Biochemist: This site on an actinomycete DUF6183 family protein mixes exposed aromatic side chains with clustered carboxylates. How can a 64-residue minibinder cover the greasy parts without leaving polar groups stranded?

The target sequence is: MAAGTPWAPPSRPRAGWTRRRPVRKNGRPWWTSRPSTCIRRSSPPRRRAAGGDSEAWVFRTDEEVEPDRVPALLPTLPMGCVEGLGTTGRFEIARRPADEIWSLLFATASVGSRGAHGAFGRLWAWKSLAALSDTPADASAEEVEHHVRRTTWFHFESDAEWFCNDAFTDYGIAALSPDRRRIAVLAATDTV

The starting binder is: MKLSEKFMSTIYSDIKKDLPEEVLVMYKDLVENNIKKTKKGSKKYKFLIKMLKIINSKLKEIRQ

Predicted structure:
């Protein structure tokens, strides 16, 4: 059994979505989605002052998604972190090398009481990279790096109300698999 | 240097410091998983065994 991603209904389902026996290409989305408890549990812990702290998703597609199309696709997916943007909401996204994604995760995980010890930040950042790149939970460091290096990474930010917009530790990360048929997303925010 | 090597080298530095028991247990699990997937007798294997010994020593100190 692959460790990591439990299959569960989305915590914020799109209206009308169903997975039972869909016929592809006939008015249905060309992707399926699942909230990812594995990615969420692997993500850096967040300070909770007033509410939610993260969401994670895995989207699987019938057709390959070219990396240069991910920026246009991502804000159309059924996620709170891009909900309600319309045509005028800010959505900023950039492809980033894995080392920058590591640094982002490490920096944001190192804030707070547990983050006062950098070891927590390093551990959680590594766990997040592994989960987002679909790496088995028992993988060696070399196996994790292999998966991470084959993954296409994006960092995004948005004006979605889901983000509290009060902390420098808000982020969105998207990971496109090497076969270009899986997009994993992790978004995090500190609440007020 | 590979990201994995940087990560493992950084863990090695971390375990020489005072760490909470929770972190040491998580690092122990990670190191043991890496040992299982590393060729016995290799330079990397010997390094991982060294790390595990340090972690176990630290855990023993905490649990006394």
């Amino acid at each position: 059994m692959a460790a990591g991603t439990p299959w569960a209904p989305p915590s914020r389902p799109r209206a009308g979505w169903t997975r039972r026996r869909p016929v592809r290409k006939n008015g249905r989305p060309w992707w399926t989605s699942r909230p990812s408890t594995c990615i969420r549990r692997s993500s850096p812990p967040r300070r909770r002052a007033a509410g939610g702290d993260s969401e994670a998703w895995v989207f699987r597609t019938d057709e390959e998604v070219e990396p240069d199309r991910v920026p246009a696709l991502l804000p159309t997916l059924p996620m709170g972190c891009v909900e309600g943007l319309g045509t005028t909401g800010r959505f900023e996204i950039a492809r980033r090398p894995a080392d920058e994604i590591w640094s982002l995760l490490f920096a944001t995980a190192s804030v707070g009481s547990r983050g006062a010890h950098g070891a927590f930040g390093r551990l959680w950042a590594w766990k997040s990279l592994a989960a987002l790149s679909d790496t088995p939970a028992d993988a060696s460091a070399e196996e994790v790096e292999h998966h991470v290096r084959r993954t296409t990474w994006f960092h995004f930010e948005s004006d979605a109300e889901w983000f509290c917009n009060d902390a420098f530790t808000d982020y969105g990360i998207a990971a496109l698999s090497p076969d270009r048929r899986r997009i994993a997303v992790l978004a995090a925010t500190d609440t007020v | 240097m590979k990201l994995s090597e940087k990560f493992m080298s950084t863990i090695y530095s971390d375990i020489k410091k005072d760490l909470p028991e929770e972190v040491l247990v998580m690092y122990k699990d990670l190191v043991e998983n890496n040992i299982k997937k590393t060729k016995k007798g290799s330079k990397k294997y010997k390094f991982l065994i060294k790390m595990l010994k340090i972690i176990n020593s630290k855990l023993k100190e905490i649990r006394q």

Structural biologist: Its first helix lies against the target's Trp102, Trp126 and Glu145, a loop passes His117 and Phe120, and the second helix runs on toward Asp138. All these structures and binding outcomes are computational estimates, with nothing measured.

Biochemist: The binder's loop residue Leu19 touches the target's His117. Would L19N compromise the hold?

Structural biologist: Yes, severely, by prediction. The variant has no reliable docking arrangement. Perhaps the loop needs a nonpolar support that an amide cannot supply.

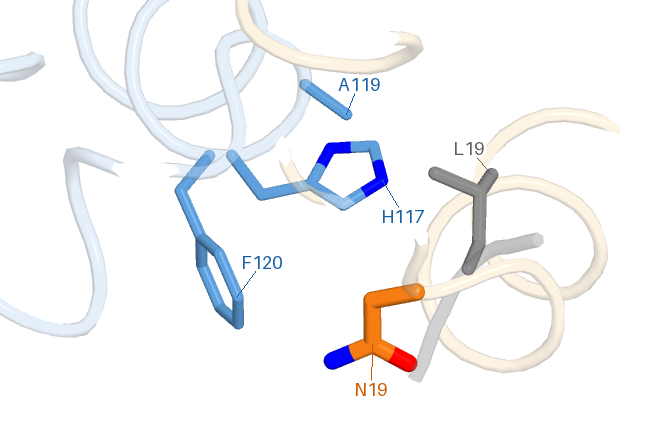
L19N overlaid on the earlier pose near His117, Ala119 and Phe120, with the old side chain gray, the new one orange and target residues blue. Throughout, dashed lines are the polar contacts of just the one model drawn; the text counts only contacts that most of the models share.

Biochemist: Ser4, in the binder's first helix, touches the target's Ala141 and hydrogen-bonds to Glu145 through both backbone and side chain. How does S4D affect the favourability of binding?

Structural biologist: It is predicted to go down. Asp4 keeps the backbone bond and reaches the target's Glu142, but loses the side-chain bond and puts negative charge beside Glu145, probably causing repulsion.

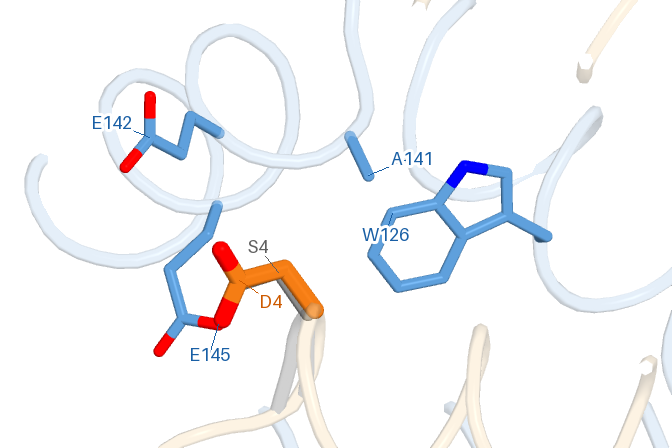
S4D with the target's Trp126, Ala141, Glu142 and Glu145.

Biochemist: Could S4Y, putting that hydroxyl on a ring, weaken the interaction?

Structural biologist: Yes, the expected weakening is large. No dependable pose emerges, possibly because the ring cannot fit where serine sits.

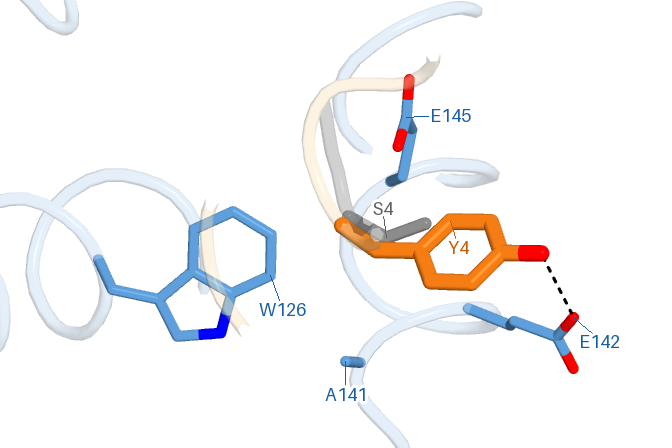
S4Y beside the target's Ala141 and Glu145.

Biochemist: Is S4R, offering a positive charge to Glu145, favourable or unfavourable?

Structural biologist: Strongly unfavourable in the model, again without a credible pose. I infer that fit matters more here than complementary charge.

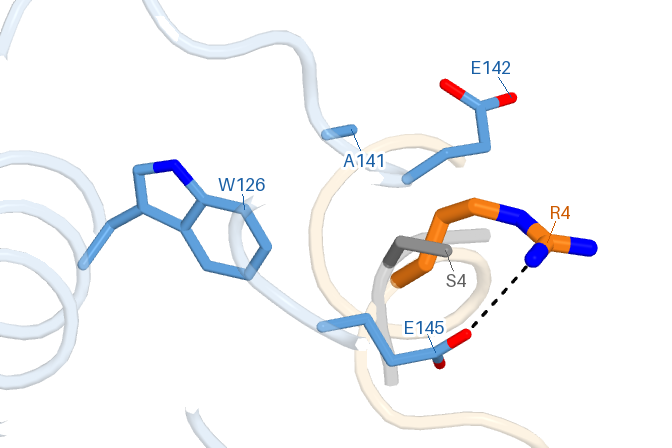
S4R near the target's Glu142 and Glu145.

Biochemist: Lys43, in the binder's third helix, has no persistent target contact. Briefly, what should K43E do?

Structural biologist: It is expected to enhance binding, and becomes the incumbent. Glu43 makes no lasting contact either, so the contacts don't explain the gain.

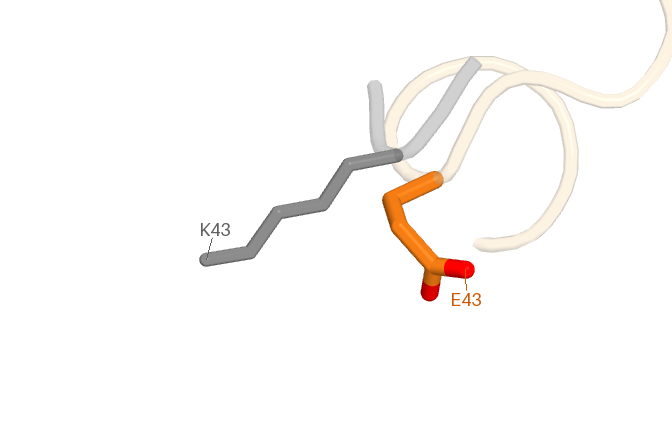
K43E, with no target residue near enough to draw.

Biochemist: Val23, in the binder's second helix, rests on the target's Phe120. Evaluate the effect of V23L on affinity.

Structural biologist: Predicted affinity increases, so it joins K43E in the incumbent. Leu23 reaches Ala119 as well as Phe120. The binder's Pro20 gains contact with Phe120, while its Leu19 and Tyr27 lose Ala119. Leucine probably fills this nonpolar patch better, and it generally suits helices better than valine.

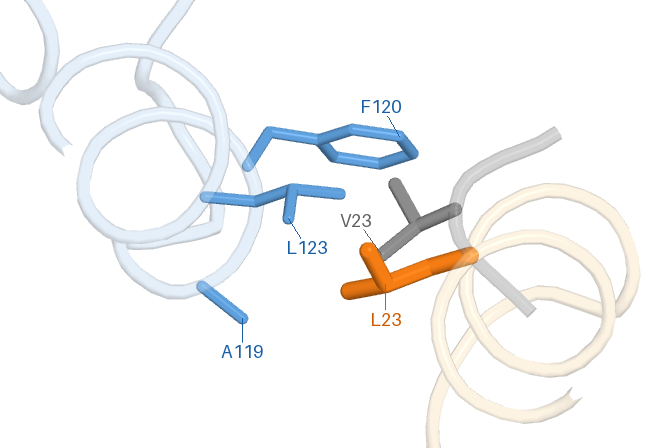
V23L with the target's Ala119, Phe120 and Leu123.

Biochemist: Next door, the binder's Glu22 also leans on Phe120. Would E22L loosen the grip?

Structural biologist: Yes, the prediction is much poorer, with no trustworthy pose. Leucine beside an aromatic ring sounds reasonable, and the contacts leave this loss unexplained.

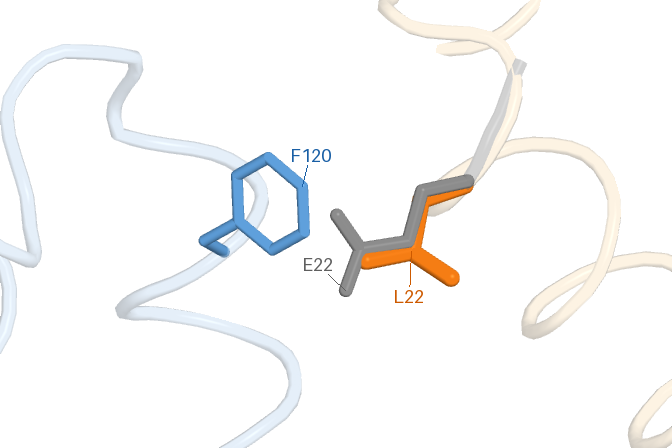
E22L overlaid on the earlier pose beside the target's Phe120.

Biochemist: Asn34, in the binder's second helix, touches the target's Ser140 and hydrogen-bonds to the Ala141 backbone. How does binding favourability respond to N34S?

Structural biologist: The computed favourability falls. Ser34 retains the hydrogen bond but loses Ser140, although the binder's Leu30 picks up the target's Leu123. The shorter side chain may cover the target's loop less well.

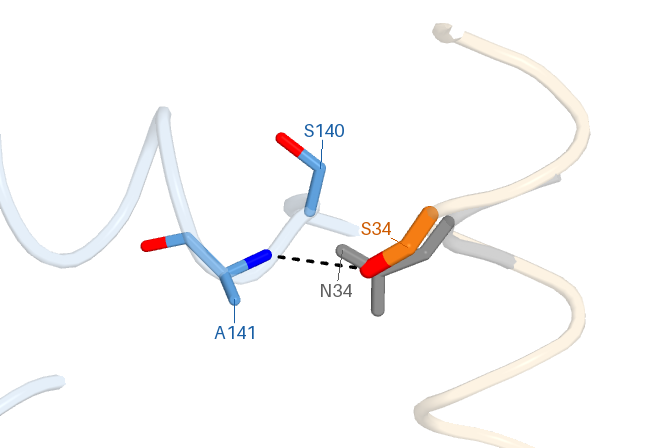
N34S with the target's Ser140 and Ala141.

Biochemist: Further along that helix, Lys37 hydrogen-bonds to the target's Asp138 backbone, touches Ser140 and forms a salt bridge with Glu143. Could K37I weaken the interaction?

Structural biologist: Yes, greatly, according to the model. Ile37 keeps only the Ser140 contact. Losing the ammonium group, which serves both a carbonyl and a carboxylate, is the likely cost.

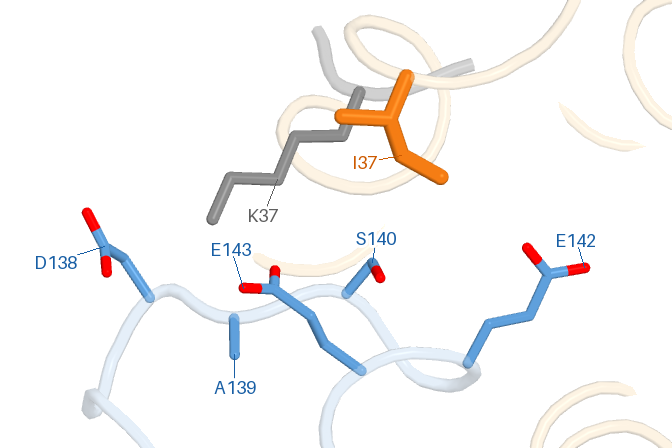
K37I near the target's Asp138, Ser140 and Glu143.

Biochemist: The binder's loop residue Pro20 sits against the target's Phe120. Is P20I favourable or unfavourable?

Structural biologist: It is predicted to be very unfavourable, and the binder's placement becomes uncertain. Both residues are nonpolar, so proline's backbone constraint may be what matters.

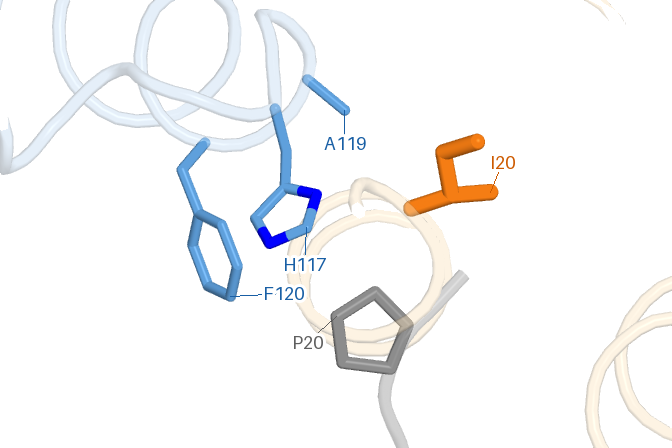
P20I overlaid on the earlier pose near the target's His117, Ala119 and Phe120.

Biochemist: Phe7, in the binder's first helix, nestles against the target's Trp102 and Trp126. In short, what do you expect of F7S?

Structural biologist: Sharply diminished binding is expected. Ser7 hydrogen-bonds to Trp102 and touches Phe106 and Trp126. The binder's Tyr27 regains Ala119, while its Leu3 loses Glu145. A small hydroxyl apparently cannot replace a ring's broad contact.

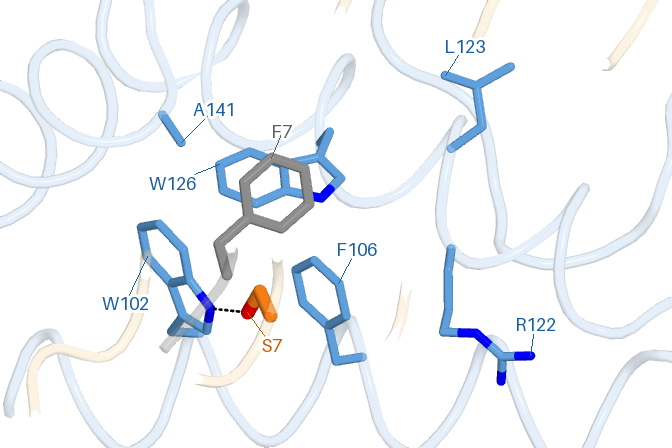
F7S among the target's Trp102, Phe106 and Trp126.

Biochemist: Evaluate F7K, which offers those tryptophans a long cationic side chain.

Structural biologist: Modelled affinity decreases steeply, and the binder adopts a different pose. Lys7 touches the target's Trp102 and Phe106 and hydrogen-bonds to Ser103, but leaves Trp126. This again suggests that the ring helps seat the helix.

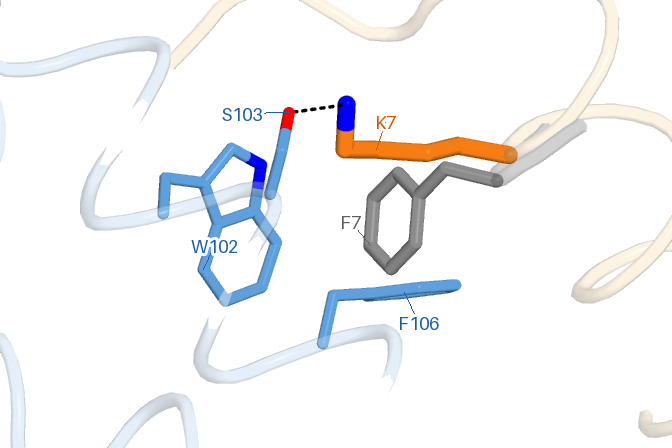
F7K, with the old binder overlaid on the new pose, near the target's Trp102, Ser103 and Phe106.

Biochemist: In the incumbent, Ser4 touches the target's Ala141 and Glu142 and still bonds to Glu145. Would S4T compromise the hold?

Structural biologist: Yes, the predicted loss is large. Thr4 preserves those contacts, hydrogen bonds included, yet the binder's Met8 loses Ala141. The extra methyl may nudge the helix. Every replacement at position 4 is larger than serine, consistent with tight space.

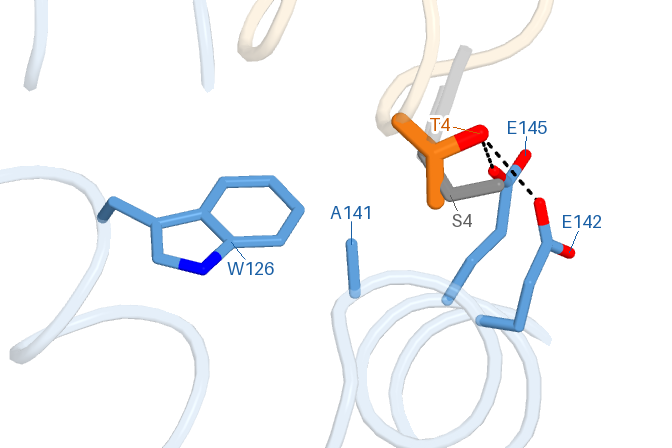
S4T with the target's Ala141, Glu142 and Glu145.

Biochemist: Met26, in the binder's second helix, lies against the target's Leu123. What does M26Q do to binding favourability?

Structural biologist: It rises in the prediction, and the edit enters the incumbent. Gln26 still touches Leu123, so no new contact accounts for the gain. An amide might suit a partly exposed position better.

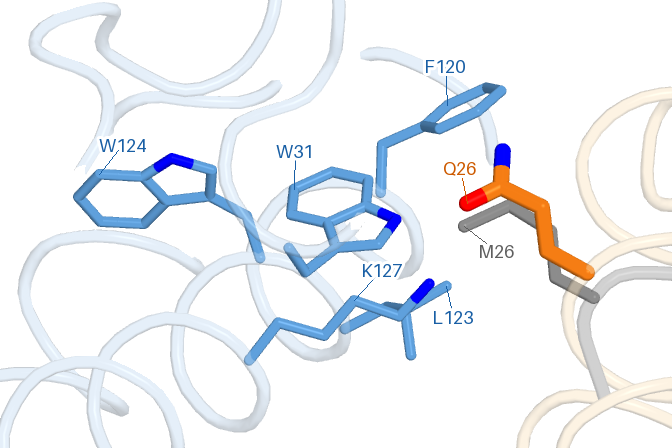
M26Q near the target's Leu123, Trp124 and Lys127.

Biochemist: Asn33, on the same helix, touches the target's Asp138. Could N33H weaken the interaction?

Structural biologist: Unlikely; predicted binding stays similar, and the incumbent keeps asparagine. His33 also touches Asp138, suggesting that either polar side chain serves.

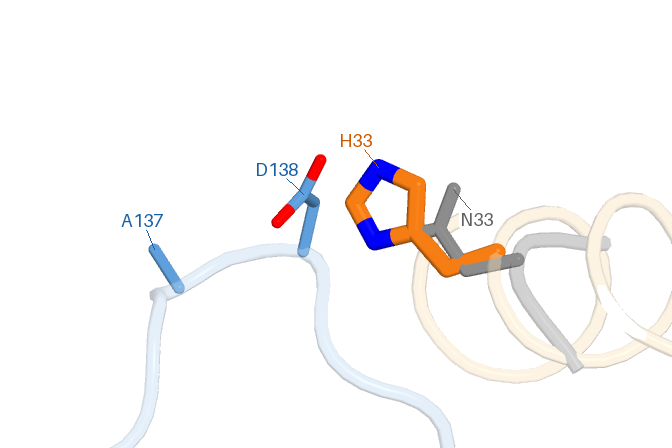
N33H beside the target's Ala137 and Asp138.

Biochemist: Back at the binder's Phe7, against Trp102 and Trp126, is F7Y favourable or unfavourable?

Structural biologist: Neither; it looks neutral in the model, so phenylalanine stays. Tyr7 contacts both tryptophans, and the binder's Leu3 gains Trp126. Keeping the ring seems to be enough, with the hydroxyl tolerated.

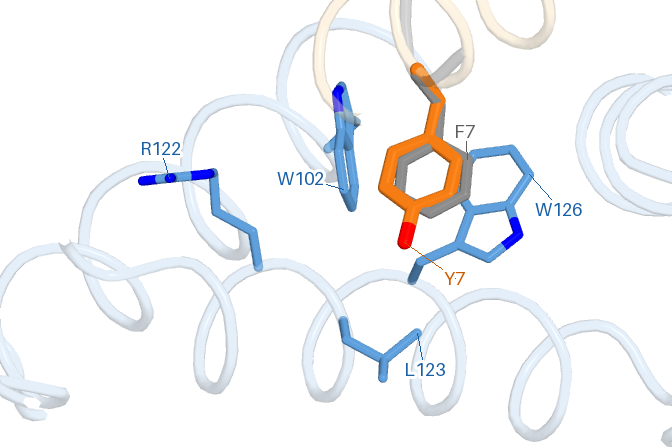
F7Y with the target's Trp102, Arg122, Leu123 and Trp126.

Biochemist: Which design comes out best overall?

Structural biologist: The one carrying K43E, V23L and M26Q. It is predicted to bind far better than the start, with a confidently modelled interface.

Its sequence is: MKLSEKFMSTIYSDIKKDLPEELLVQYKDLVENNIKKTKKGSEKYKFLIKMLKIINSKLKEIRQ

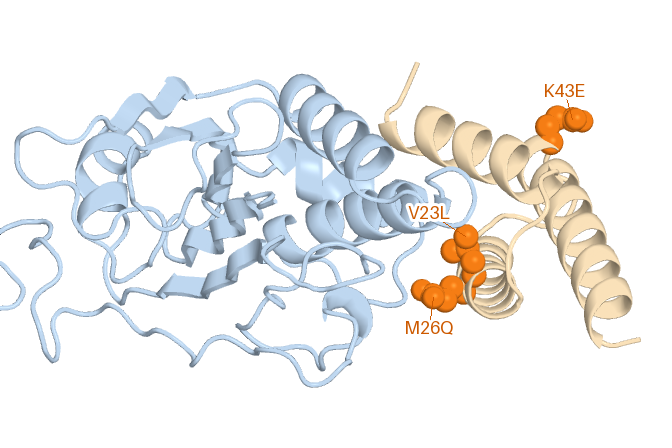
The final complex, with the target pale blue, the binder pale orange and side chains that differ from the start as orange spheres.

Biochemist: What does this target want from a binder?

Structural biologist: The predictions favor an aromatic ring at binder position 7 against the target's Trp102 and Trp126, and a small serine at 4 bonding to Glu145. Around the target's Ala116, Ala119 and Phe120, they favor the binder's Leu19, Pro20, Glu22 and Leu23. Along the target's stretch from Asp138 to Glu143, they favor an amide at binder position 34 and lysine's positive charge at 37.

The model also pairs the binder's Asp14 with Arg122 and its Lys44 with Glu142, though no variant probes those salt bridges. Gln26 and Glu43 are preferred in the binder for less clear reasons, and position 33 accepts asparagine or histidine.

The predictions argue against enlarging or charging the binder's position 4, removing the ring at 7, making 19 polar, replacing Pro20, shortening Asn34, or trading Glu22 or Lys37 for a greasy side chain.